Side-chain changes in a nanobody against superoxide dismutase

The target is superoxide dismutase: MPFRREPEGELLAAIKSDFSSLDNMKNLLSTAAVGVQGSGWAWLGFNPVSKRLHIAACPNQDPLQATTGLIPLFGIDVWEHAYYLQYKNVRPDYVKAIWKVANWKDIGERYAKAKSS

The starting nanobody, numbered sequentially along its chain, is: EVQLVESGGGVVQPGGSLRLSCAASGFTFSRSTMYWYRQAAGIERELIASINSRGITTYVDSVKGRFTISRDNSENTMYLQMNSLRAEDTGLYYCAAFDLSGLIYYFYWGQGTLVTVSS

The two are predicted to dock like this:
Amino acid sequence: MPFRREPEGELLAAIKSDFSSLDNMKNLLSTAAVGVQGSGWAWLGFNPVSKRLHIAACPNQDPLQATTGLIPLFGIDVWEHAYYLQYKNVRPDYVKAIWKVANWKDIGERYAKAKSS
Amino acid sequence: EVQLVESGGGVVQPGGSLRLSCAASGFTFSRSTMYWYRQAAGIERELIASINSRGITTYVDSVKGRFTISRDNSENTMYLQMNSLRAEDTGLYYCAAFDLSGLIYYFYWGQGTLVTVSS
Repeated sequence: MPFRREPEGELLAAIKSDFSSLDNMKNLLSTAAVGVQGSGWAWLGFNPVSKRLHIAACPNQDPLQATTGLIPLFGIDVWEHAYYLQYKNVRPDYVKAIWKVANWKDIGERYAKAKSS
Repeated sequence: EVQLVESGGGVVQPGGSLRLSCAASGFTFSRSTMYWYRQAAGIERELIASINSRGITTYVDSVKGRFTISRDNSENTMYLQMNSLRAEDTGLYYCAAFDLSGLIYYFYWGQGTLVTVSS
């Protein structure tokens, strides 16, 4: 199954450098997603000035790069529509399920492109 | 400039106690989740305890009942009271912070303080 692969290469190295481990990064981004007040997005993004990975929350439909300067790599959509019908308004269960379908190959390609710019 | 400065590490016998402190500056401490991690030689850092801005705590099973995390927002300081210390608690203890006060949620590391539990 293509979405069960974990990150590798330069993306994994950056995650370990900025967050100590993959599990720690997932925990922090999940905390951010669960904690978004109302609807919005929680993002893993790349700062092209500092060359570091960061986590950000964007309320509503605010675009990550225009709002924060971060280049988006992976987002968790926490609009109520995205999880209410499937997860009975239990955001933590929804966020846990999102990690199972993360496309680490795509995220790694986005990181490589963002880093080279 | 953000700083997290740990103190209180040292050498202690098994069964002993230590109290670690983490002095924070340069970010909104009161709106941050604070963490203690530890790192034994040759092993990746592990999260051992957390305390959120409302004072709600979590612990890993290996320290539950022996360690107590606390915070003093008026002093921008977090603490770890470590009781009934064991040899396996030996390691470098890091303070960390997840600043939730803005749009970008910054994660910061301290430099660590060494705890050695040996007879």

Every structure and binding effect described here is predicted by computation rather than measured.

The first step is Y35D, in the binder's CDR1, where Tyr35 rests against target Leu28. The mutation is predicted to be strongly deleterious, and the parent sequence is kept. The variant cannot be placed reliably on the target. A charged carboxylate is probably a poor neighbour for a nonpolar leucine.

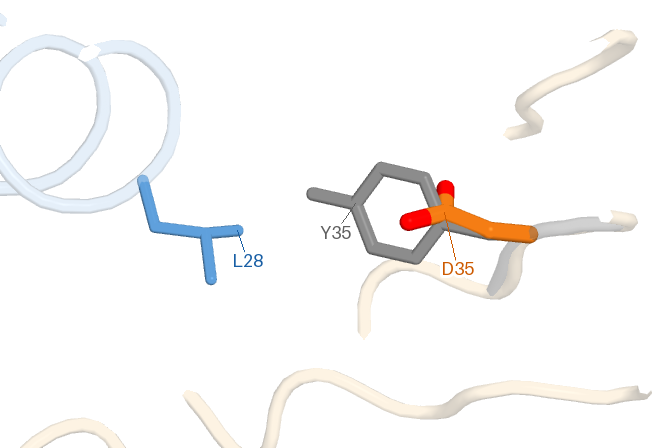
Y35D laid onto the parent's pose near target Leu28, with the old side chain gray, the new one orange and the target blue. Throughout, dashed lines are the polar contacts of just the one model drawn; the text goes by what most predictions agree on, which may be fewer bonds.

I104L changes a CDR3 isoleucine that lies against target His54, Thr68 and Leu70. It is predicted to be deleterious, so Ile104 stays. No dependable binding geometry emerges. Since leucine and isoleucine are equal in size and similarly hydrophobic, the site appears sensitive to where the side chain branches.

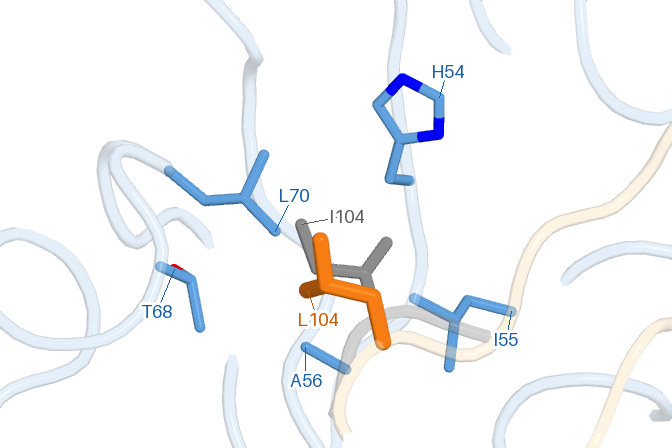
I104L with target His54, Thr68 and Leu70.

F98L replaces a CDR3 ring that touches target Leu28, Thr31 and Ile55. The predicted effect is neutral, and the parent sequence is unchanged. Leu98 only grazes target Leu28, while binder Phe107 gains contact with target Phe19, which may offset the lost packing.

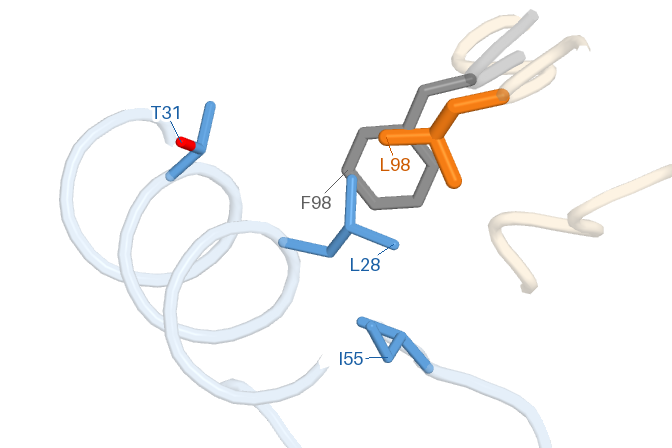
F98L with target Leu28, Thr31 and Ile55.

I104W puts tryptophan in place of the isoleucine that meets target His54, Thr68 and Leu70. This is predicted to be highly deleterious and is discarded. The model finds no convincing complex, plausibly because an indole is too large for a site that accommodates isoleucine.

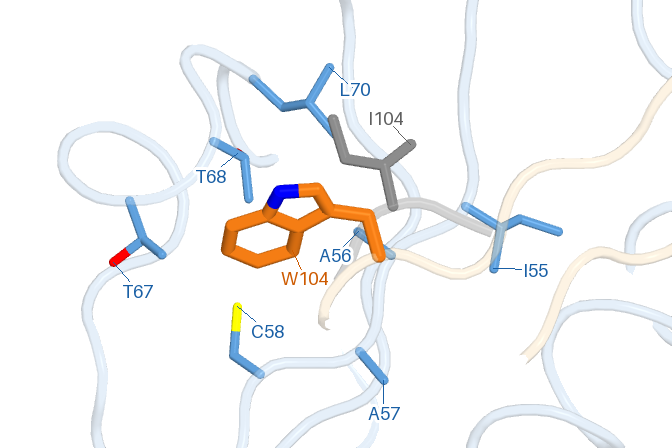
I104W with target Ile55, Ala56, Thr68 and Leu70.

F107L alters the CDR3 phenylalanine that leans on target Leu28. The mutation is predicted to be beneficial and enters the parent sequence. Leu107 keeps the contact with Leu28 and also reaches target Phe19. A smaller, branched side chain may fit these two hydrophobic residues more comfortably than a flat ring does.

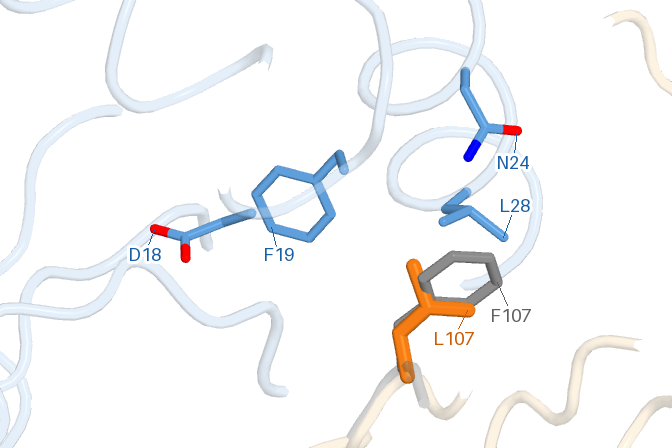
F107L with target Phe19, Asn24 and Leu28.

F98Y adds a hydroxyl to binder Phe98, which in the new parent sequence contacts target Leu28 and Ile55. The prediction is strongly deleterious, and phenylalanine is retained. Tyr98 still touches Leu28 and forms a hydrogen bond to its backbone, but loses Ile55. The new bond probably fails to repay the lost packing and the cost of removing a hydroxyl from water.

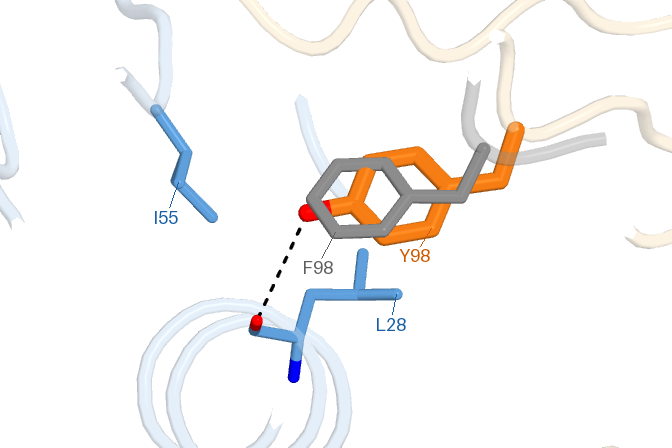
F98Y with target Leu28 and Ile55.

L103W enlarges a CDR3 leucine that contacts target Thr68 and shares a backbone hydrogen bond with target Ala57. Predicted to be severely deleterious, it is dropped. The variant has no well-defined placement. Tryptophan has the same backbone groups as leucine, but its bulk may keep the two chains from approaching closely enough to pair.

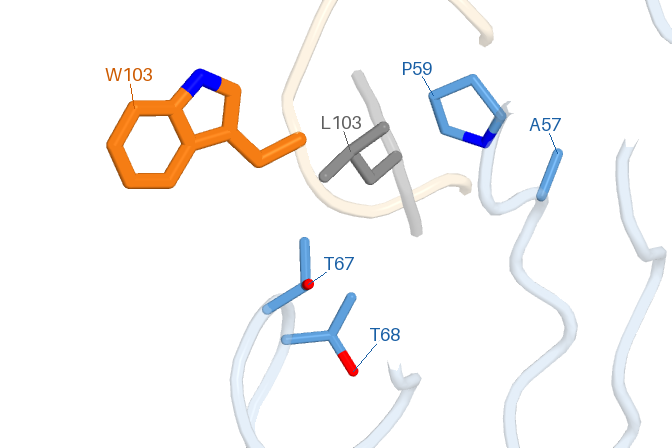
L103W laid onto the parent's pose, with target Ala57, Pro59, Thr67 and Thr68.

Y35L exchanges the CDR1 tyrosine beside target Leu28 for an aliphatic residue. This step is predicted to be neutral, and Tyr35 remains. Leu35 makes no persistent contact with the target. The tyrosine's contact therefore seems dispensable, which suggests that the trouble with aspartate lies in the polar, charged group it introduces.

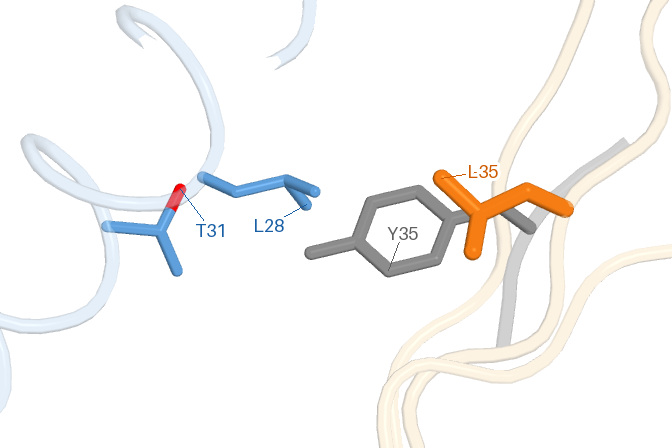
Y35L with target Leu28 and Thr31.

I104W is now made in the parent sequence carrying Leu107, where Ile104 still touches target His54, Thr68 and Leu70. It is again predicted to be highly deleterious and is not kept. As before, no reliable complex results, so the change at binder position 107 apparently does nothing to make room for an indole here.

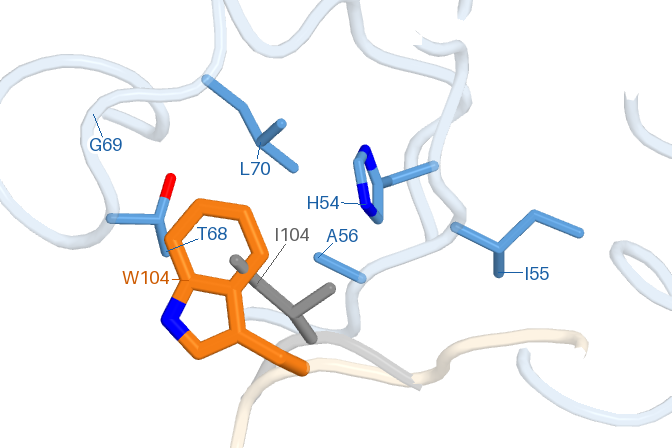
I104W with target His54, Thr68, Gly69 and Leu70.

L103F substitutes a phenyl ring at the leucine that meets target Thr68 and pairs with the backbone of target Ala57. A strongly deleterious effect is predicted, leaving Leu103 in place. The variant's position on the target is uncertain. With two aromatic residues faring alike, this position probably lacks space for a rigid ring.

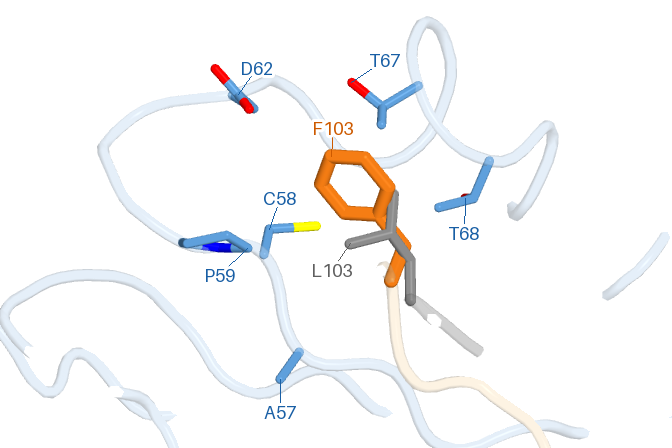
L103F with target Ala57, Pro59, Thr67 and Thr68.

Y106H changes the CDR3 tyrosine that lies against target His54. It is predicted to be severely deleterious, and the parent sequence keeps Tyr106. There is no trustworthy geometry from which to read new contacts. The smaller, more polar imidazole may pack less well or give less support to the loop's shape.

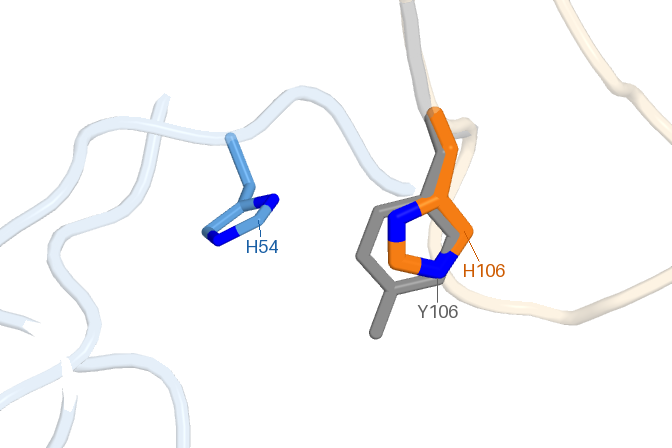
Y106H with target His54.

L107G removes the binder side chain that spans target Phe19 and Leu28. The removal is predicted to be strongly deleterious, so Leu107 stays. The model cannot settle on a bound arrangement. Glycine offers no side chain to cover this hydrophobic patch and also loosens the backbone, and either could contribute.

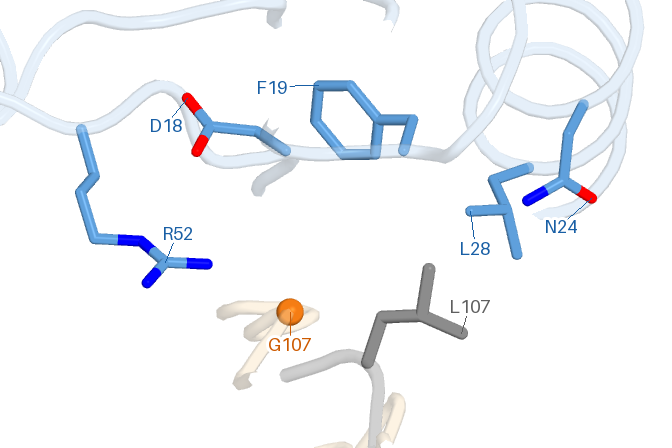
L107G with target Phe19, Asn24 and Leu28.

Y35Q places an amide where binder Tyr35 contacts target Leu28. This mutation is predicted to be highly deleterious and is set aside. Gln35 only brushes Leu28. Because leucine is tolerated without a lasting contact while glutamine and aspartate are not, position 35 seems to need hydrophobic character, perhaps partly to support neighbouring binder residues.

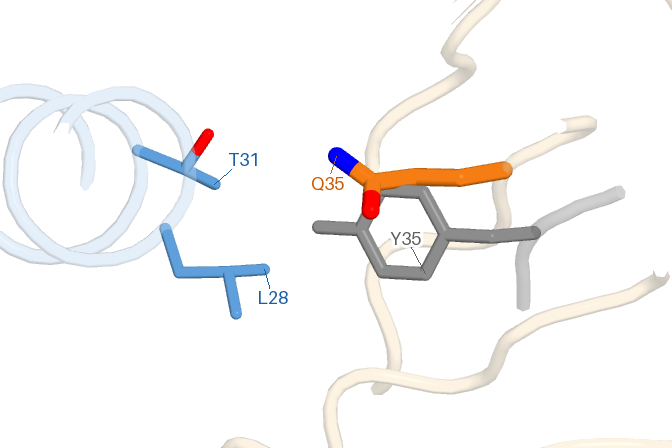
Y35Q with target Leu28 and Thr31.

S101R changes a CDR3 serine that has no lasting contact with the target. It is predicted to be beneficial and joins F107L in the parent sequence. Arg101 makes no lasting contact either, while binder Tyr105 loses its contact with target Ala57 and binder Tyr106 loses target His54. The contacts do not explain the gain, though an effect on loop shape or overall charge is possible.

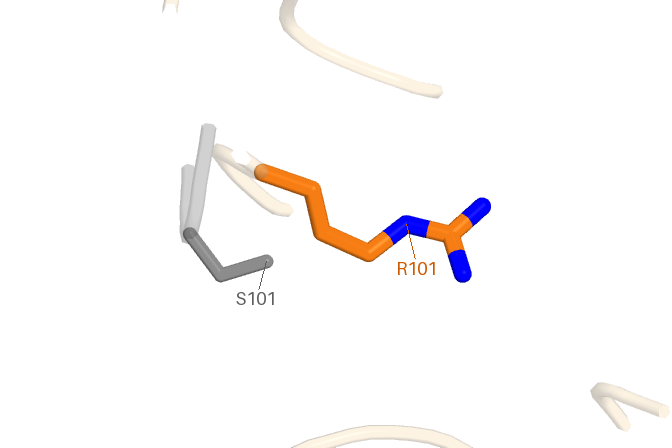
S101R, with no target residue close enough to be drawn.

F98L returns in the parent sequence carrying F107L+S101R, where Phe98 touches target Leu28 and Ile55. This time it is predicted to be strongly deleterious, and Phe98 is kept. Leu98 scarcely reaches Leu28, although binder Leu103 gains target Pro59 and binder Tyr106 regains target His54. One reading is that the ring at 98 matters more once the ring at 107 is gone, but the shift cannot be assigned to either intervening mutation alone. A neutral result need not transfer between backgrounds.

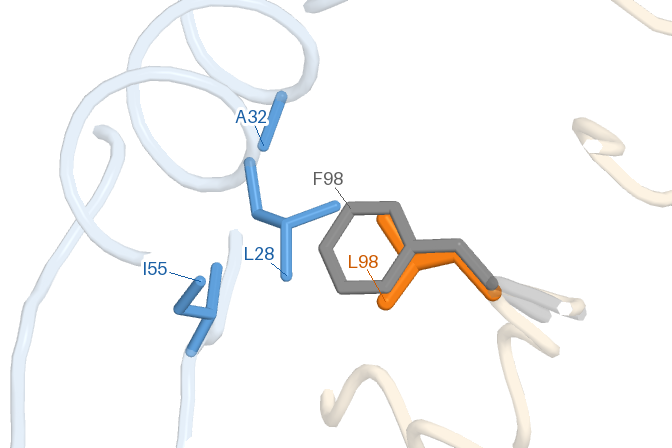
F98L with target Leu28, Ala32 and Ile55.

T33I replaces a CDR1 threonine that does not consistently touch the target. The predicted effect is beneficial, and the mutation is carried forward. Ile33 makes a glancing contact with target Thr31. Extra nonpolar surface at the edge of the interface may help, though so light a contact is at most a partial explanation.

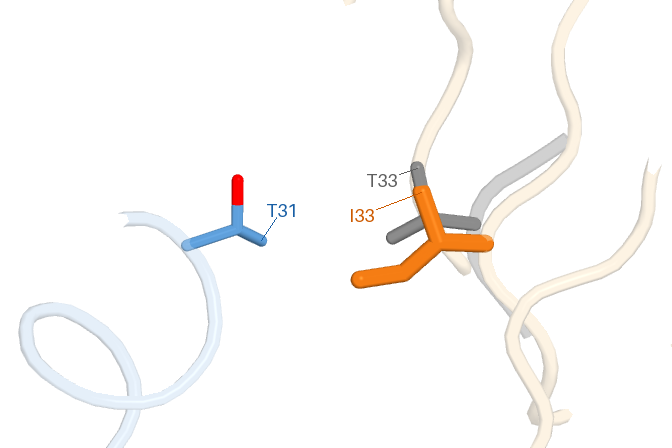
T33I with target Thr31.

Y105M changes a CDR3 tyrosine that sits against target Ala32 and Ile55 and shares a backbone hydrogen bond with Ile55. The mutation is predicted to be severely deleterious and is not adopted. Met105 preserves both interactions with Ile55 but loses Ala32. This suggests that backbone pairing is not enough, and that the broad ring covers surface a flexible chain cannot.

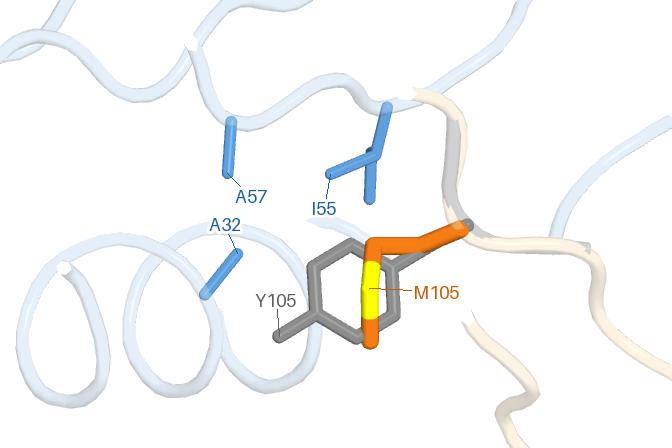
Y105M with target Ala32, Ile55 and Ala57.

The best design carries T33I+S101R+F107L. It is predicted to be a large improvement on the starting nanobody, with moderate confidence in the modelled interface. Its sequence is: EVQLVESGGGVVQPGGSLRLSCAASGFTFSRSIMYWYRQAAGIERELIASINSRGITTYVDSVKGRFTISRDNSENTMYLQMNSLRAEDTGLYYCAAFDLRGLIYYLYWGQGTLVTVSS

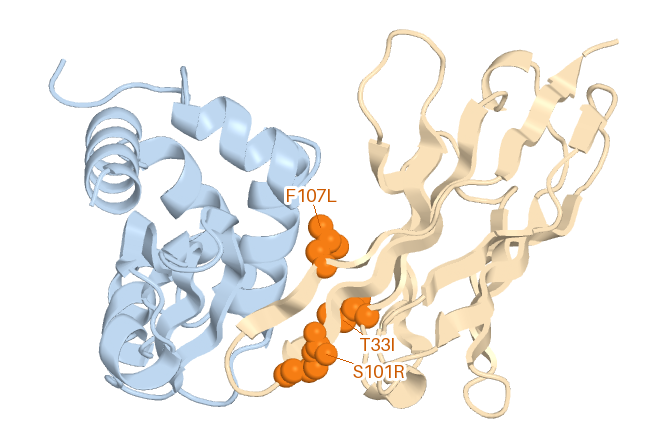
The whole final complex, with the target pale blue, the binder pale orange and the side chains changed by T33I+S101R+F107L as orange spheres.

The predictions favor a binder whose CDR3 pairs with a target strand and packs closely on either side of it. Binder Leu103 and Tyr105 make backbone hydrogen bonds to target Ala57 and Ile55, with leucine preferred at 103 and the tyrosine ring at 105. Between them, the β-branched Ile104 fits against target His54, Thr68 and Leu70. Target Leu28 is best met by phenylalanine at binder position 98, tyrosine or another hydrophobic residue at 35, and leucine at 107, which also reaches target Phe19. Framework Tyr37 and Trp109 contact target Asn24 and Ser20, respectively, but their preferences are untested. Binder Ile33, Arg101 and Tyr106 are favored for reasons the final contacts leave unclear.

The predictions disfavor aromatic bulk at binder positions 103 and 104, altered branching at 104, aspartate or glutamine at 35, and tyrosine at 98, where leucine is tolerated only in the starting background. They also disfavor methionine at 105, histidine at 106 and glycine at 107. On this surface, well-fitted nonpolar side chains appear to count for more than added size or an extra hydrogen bond.